The binder covers a mostly helical surface of a SHOCT domain-containing protein, where hydrophobic side chains lie among acidic ones, along with a loop and the C-terminal end of the chain.

Target sequence: MSHEYRILEQMLIKGQISRQEFKERIDIEYGKLEQELMNDEITPDEHVERYNALMELEPQSFGPPELHEHI

Starting minibinder, 90 residues: RSVVKRAIAFLEKWVAKTGSPELEGWLNRVKEARREALREPTSRNLRNLFNLAAIGLKAILSDHKGELSPEEAEEARRMIYELFALMRAA

Here is the predicted structure of the unmutated complex.
């Protein structure tokens, strides 16, 4: 797990950023991983590892029902 | 037609064509993630499915670039970006 993702989580816990700011930061990180993969800057395995670390920072929730048709 | 089903079909085609154990591994991960998303469509399970499908397609583009026609490569790339958009929506 990346040290930088732990820093974001700690900032949220300590109230240094809001939940909305945290979500925005996580979305930026997802976009960086997508770009790095598509530009061959990281391998597929590296992408999965970092992606999984980001997902561990997010709360569990029911996904949007309209996305079920895409499964 | 579901983009996930299209991605799986694309992966199945290329596993059969190449015999690649690595691609087969990605295909199996996508299928497992799909079973979990069908059983319990949480945001996490949906994101995992869409991301793994995109990664499997990217592995084909990276490992077999010279074997894909321009049309096949473009199809795979379109599916990848579609899957990333779905991942962000989940």
């Amino acid at each position: 797990m990346s040290h930088e993702y732990r820093i974001l989580e700690q900032m949220l816990i300590k109230g240094q950023i809001s939940r909305q700011e945290f979500k925005e930061r996580i979305d930026i990180e997802y976009g960086k991983l997508e770009q790095e993969l598509m530009n061959d800057e990281i391998t597929p395995d590296e992408h999965v590892e970092r992606y999984n670390a980001l997902m561990e920072l997010e709360p569990q929730s029911f996904g949007p029902p309209e996305l079920h048709e895409h499964i | 037609r579901s983009v996930v089903k299209r991605a799986i079909a694309f992966l199945e085609k290329w596993v059969a064509k190449t015999g690649s154990p690595e691609l087969e591994g990605w295909l199996n991960r996508v299928k497992e993630a799909r079973r979990e998303a069908l059983r319990e469509p949480t945001s996490r399970n949906l994101r995992n499915l869409f991301n793994l499908a995109a990664i499997g397609l990217k592995a084909i583009l990276s490992d077999h670039k010279g074997e894909l026609s321009p049309e096949e490569a473009e199809e795979a790339r379109r599916m990848i970006y579609e899957l990333f958009a779905l991942m962000r929506a989940a």

All structures and binding effects described here are computed, not measured. Each variant is made from, and compared with, the best design so far, called the template. Mutations are always in the binder.

## Variant 1: position 55

I55->W ranks lower than the starting design, which remains the template. In helix 3, isoleucine rests against target P44, H47 and V48. Tryptophan hydrogen-bonds to H47 but leaves P44, while binder N51 loses its own bond to H47 and binder W26 loses V48. The large ring probably crowds its neighbours.

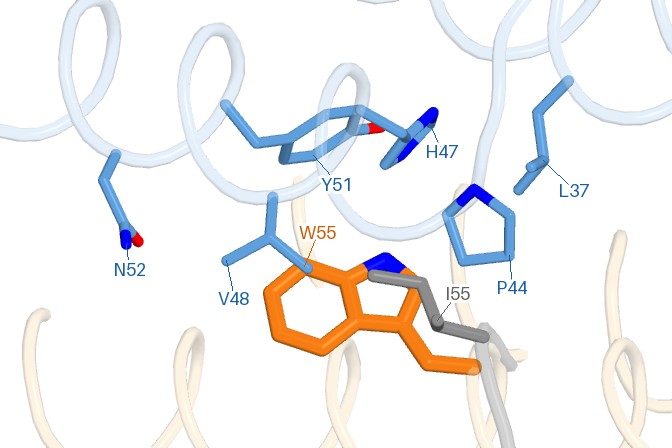
I55->W near target P44, H47 and V48, with the old side chain gray, the new one orange and target residues blue. The close-ups each come from a single predicted structure, whose polar contacts are dashed; the description keeps to bonds found in a majority of the models.

## Variant 2: position 50

F50->W is predicted to be beneficial and enters the template. Phenylalanine in helix 3 touches target H70. Tryptophan keeps that contact, reaches target L67 and hydrogen-bonds to the H70 backbone, so its larger ring seems to fit the target's C-terminal end better.

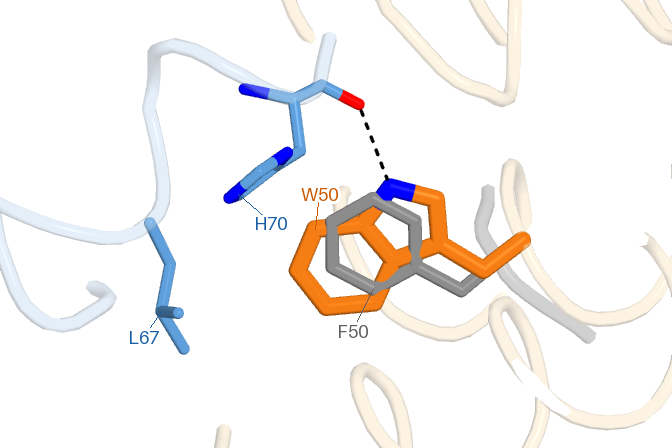
F50->W beside target L67 and H70.

## Variant 3: positions 50 and 51

W50->Y + N51->M ranks worse and is dropped. Tyrosine keeps the backbone bond to target H70 but no longer reaches L67. Methionine trades a hydrogen bond to target H47 for contact with V48. Either loss could be responsible.

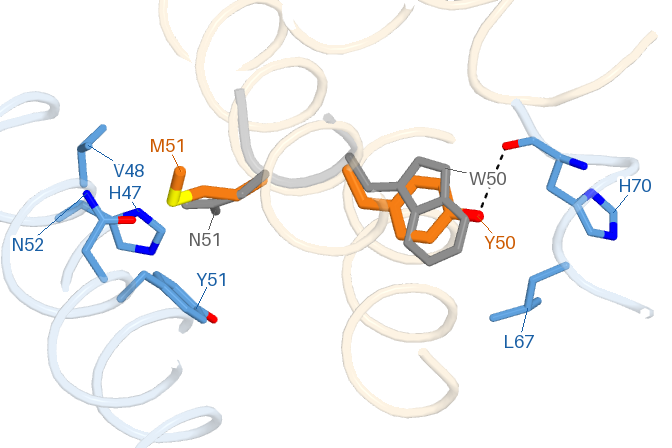
W50->Y + N51->M among target H47, V48, Y51, L67 and H70.

## Variant 4: positions 47 and 49

R47->G + L49->M is predicted to be harmful. Glycine gives up arginine's salt bridge to target E58 and nearly all its packing against Y51 and M55, and may also loosen helix 3. Methionine touches target I71 as leucine does, making position 47 the likelier cause.

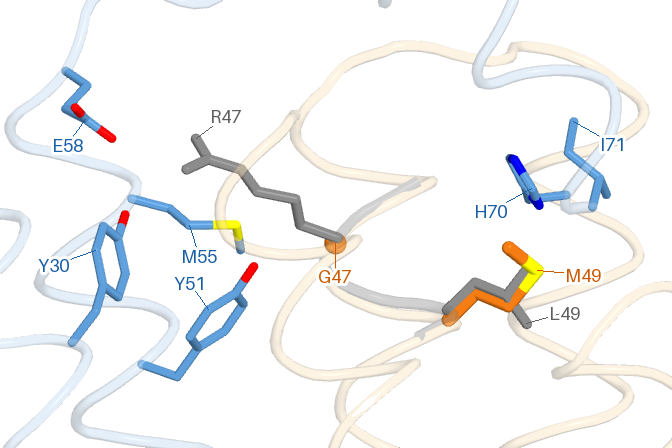
R47->G + L49->M with target Y51, M55, E58 and I71.

## Variant 5: positions 38 and 43

The prediction for L38->I + S43->D is neutral, and the template stays. Position 38 in helix 2 still meets target I71. Aspartate, at the start of helix 3, adds hydrogen bonds to target S61 and the G63 backbone. Binder A37 and L46 lose contact with target I71 and G63, respectively, perhaps offsetting the gain.

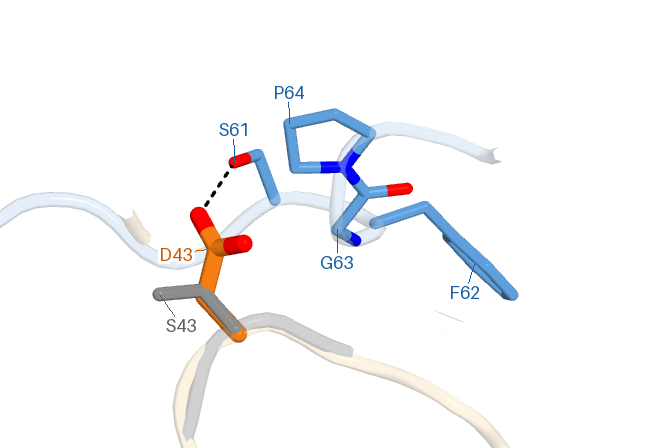
S43->D beside target S61, F62, G63 and P64.

## Variant 6: position 2

S2->V is predicted to be harmless but is not kept. Both residues at this loop position only graze target E69, H70 and I71, leaving little to gain or lose.

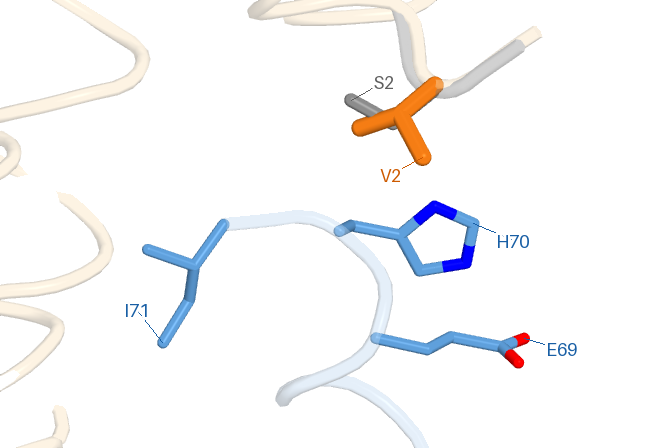
S2->V near target E69, H70 and I71.

## Variant 7: position 47

With R47->I, the design ranks lower. Isoleucine still lies against target Y51 and M55 but cannot form the salt bridge to E58. Together with variant 4, this suggests that the site needs arginine's charged tip and that hydrophobic contact alone falls short.

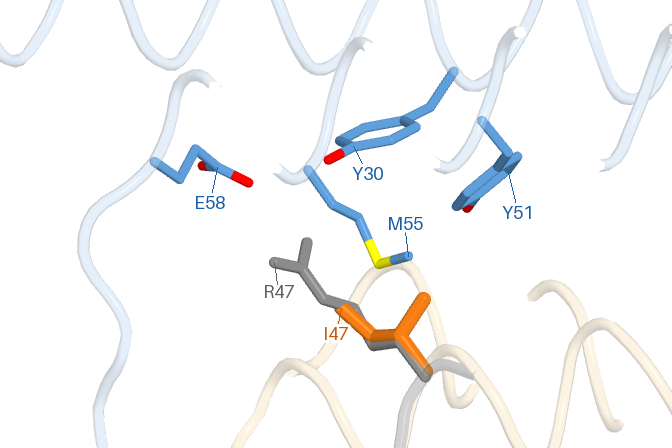
R47->I among target Y30, Y51, M55 and E58.

## Variant 8: positions 41 and 42

P41->R + T42->R ranks about level with the template and is set aside. In the loop before helix 3, position 41 loses target F62 and a backbone hydrogen bond to G63, but gains I71. Binder R42 takes over F62, so the contacts appear mostly redistributed.

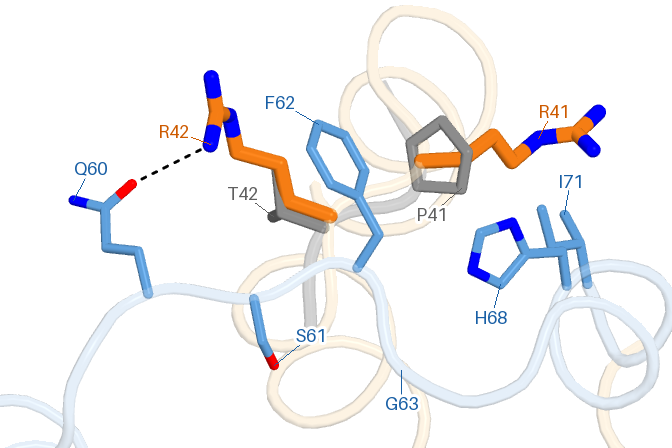
P41->R + T42->R near target F62, G63, H68 and I71.

## Variant 9: position 34

R34->K is predicted to be neutral, so arginine stays. From helix 2, lysine still touches target I71 but lacks arginine's hydrogen bond to its backbone. That bond apparently contributes little.

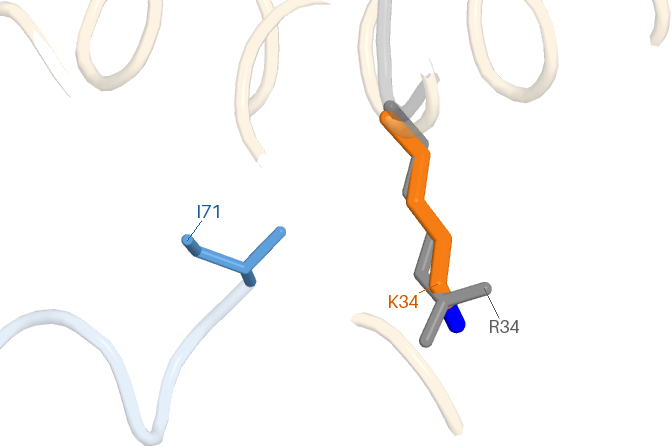
R34->K beside target I71.

## Variant 10: position 44

R44->F is predicted to be deleterious. This helix 3 arginine forms a salt bridge with target E56 and hydrogen-bonds to Q60 and the backbones of M55 and E58. Phenylalanine retains only packing against M55, and is probably a poor match for such polar surroundings.

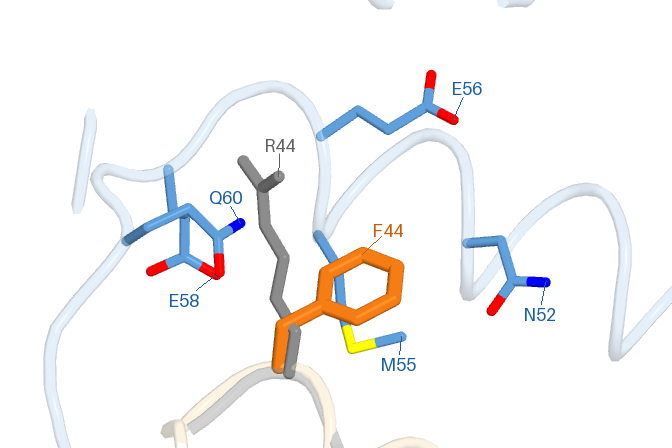
R44->F among target M55, E56, E58 and Q60.

## Variant 11: position 4

V4->T ranks higher and becomes part of the template. In helix 1, threonine preserves valine's branched shape and its contact with target I71, while adding a hydrogen bond to the H70 backbone. This plausibly explains the gain, although binder W50 loses its own bond to that backbone.

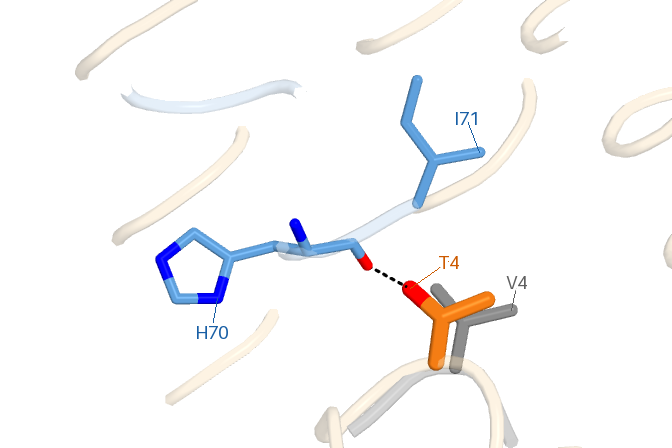
V4->T beside target H70 and I71.

## Variant 12: position 50

The reversion W50->F ranks worse, so tryptophan stays. Phenylalanine touches target H70 but not L67, and binder R47 loses its packing against target Y51 and M55. Since W50 makes no hydrogen bond to the target in this template, its advantage likely comes from reaching L67, which tyrosine also misses.

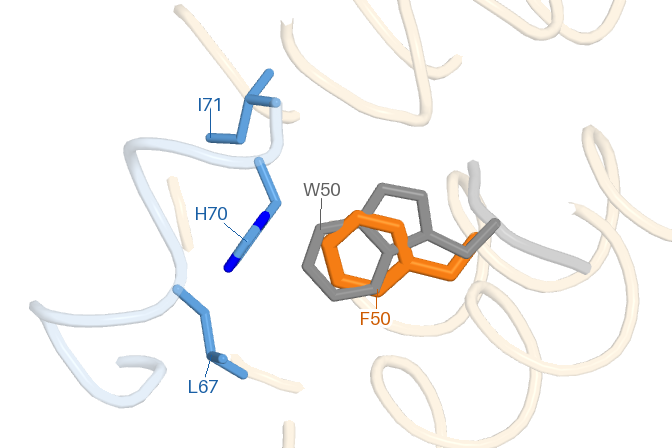
W50->F with target L67, H70 and I71.

## Variant 13: positions 55 and 81

I55->A + Y81->E is predicted to be helpful, and both mutations are carried forward. Alanine keeps target P44 but leaves H47, while glutamate in helix 4 largely gives up tyrosine's contact with target M38. Elsewhere, binder L52 gains target V48, and binder W26 and R29 engage target D45, the latter through a salt bridge. A smaller residue at 55 may let these residues settle closer, but neither mutation is tested alone.

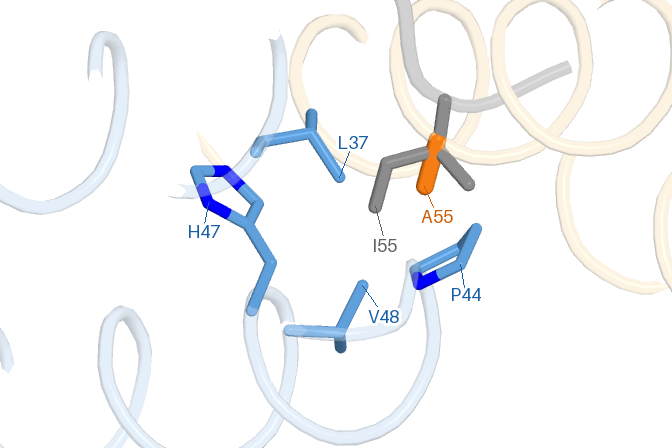
I55->A near target L37, P44, H47 and V48.

## Variant 14: positions 84 and 88

F84->Y + R88->L, both in helix 4, ranks lower. Tyrosine leaves target M38 and hydrogen-bonds to H47. Leucine loses arginine's salt bridge to target E34 and finds no lasting contact in its place. This pair alone cannot separate the two effects.

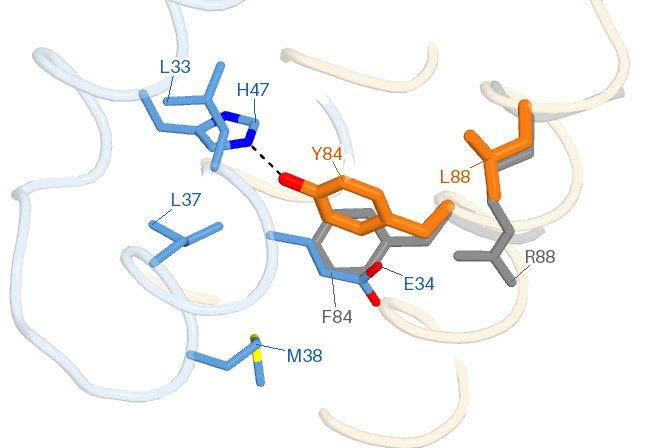
F84->Y + R88->L near target E34, M38 and H47.

## Variant 15: positions 29 and 44

R29->K + R44->E is predicted to be neutral and is not adopted. Lysine in helix 2 loses the salt bridge to target D45. Glutamate still touches target M55, and hydrogen-bonds to Q60 instead of the M55 backbone. Binder R44 already lacks its bridge to target E56 in this template, so polarity may matter more here than charge, although the two mutations could mask each other.

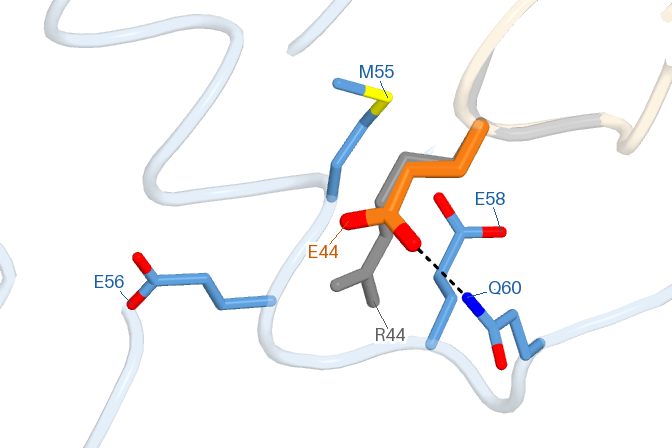
R44->E among target M55, E56, E58 and Q60.

## Variant 16: position 84

On its own, F84->Y is predicted to be harmful. The ring again exchanges target M38 for a hydrogen bond to H47, this time with binder R88 intact. Hydrophobic contact with M38 seems to be worth more than the new polar bond.

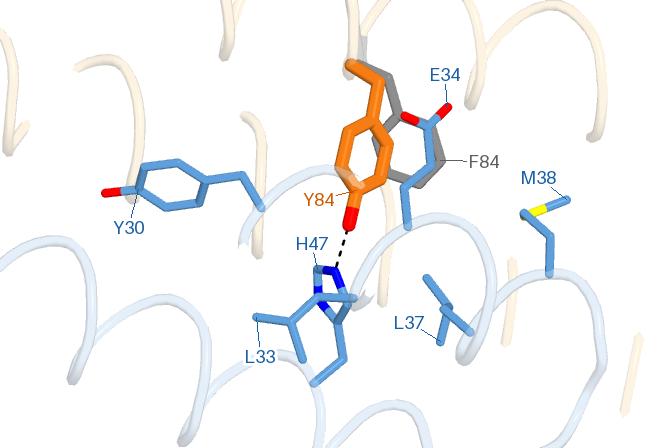
F84->Y among target E34, L37, M38 and H47.

## The final design

The best design is variant 13, which carries V4->T + F50->W + I55->A + Y81->E. It ranks far higher than the start, and its interface is predicted with confidence.

Final sequence: RSVTKRAIAFLEKWVAKTGSPELEGWLNRVKEARREALREPTSRNLRNLWNLAAAGLKAILSDHKGELSPEEAEEARRMIEELFALMRAA

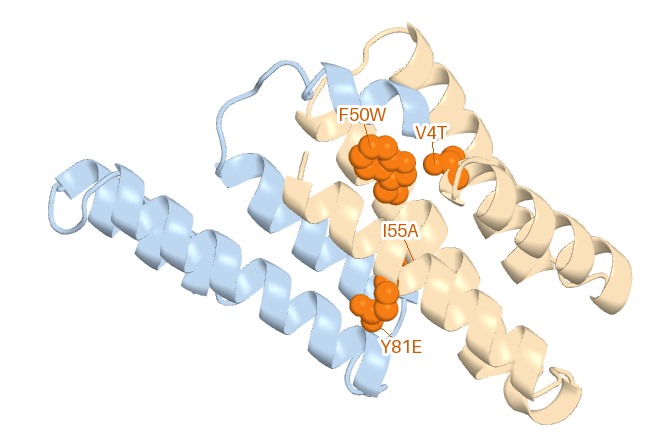
The final complex, with the target pale blue, the binder pale orange and side chains that differ from the start as orange spheres.

## What this target wants from a binder

The predictions favor an interface carried by binder helices 3 and 4, with helices 1 and 2 helping to enclose the target's C-terminus. At that end, they prefer tryptophan at binder position 50, spanning target L67 and H70, and threonine at 4, bonding to the H70 backbone. Position 47 does best with arginine, which combines packing against target Y51 and M55 with a salt bridge to E58. Position 44 appears to suit a flexible polar residue, and 84 a phenylalanine against target M38. Alanine at 55 is favored, at least alongside glutamate at 81.

The predictions argue against tryptophan at 55, smaller rings at 50, glycine or isoleucine at 47, phenylalanine at 44 and tyrosine at 84. A new hydrogen bond is not expected to strengthen binding if it costs important packing nearby.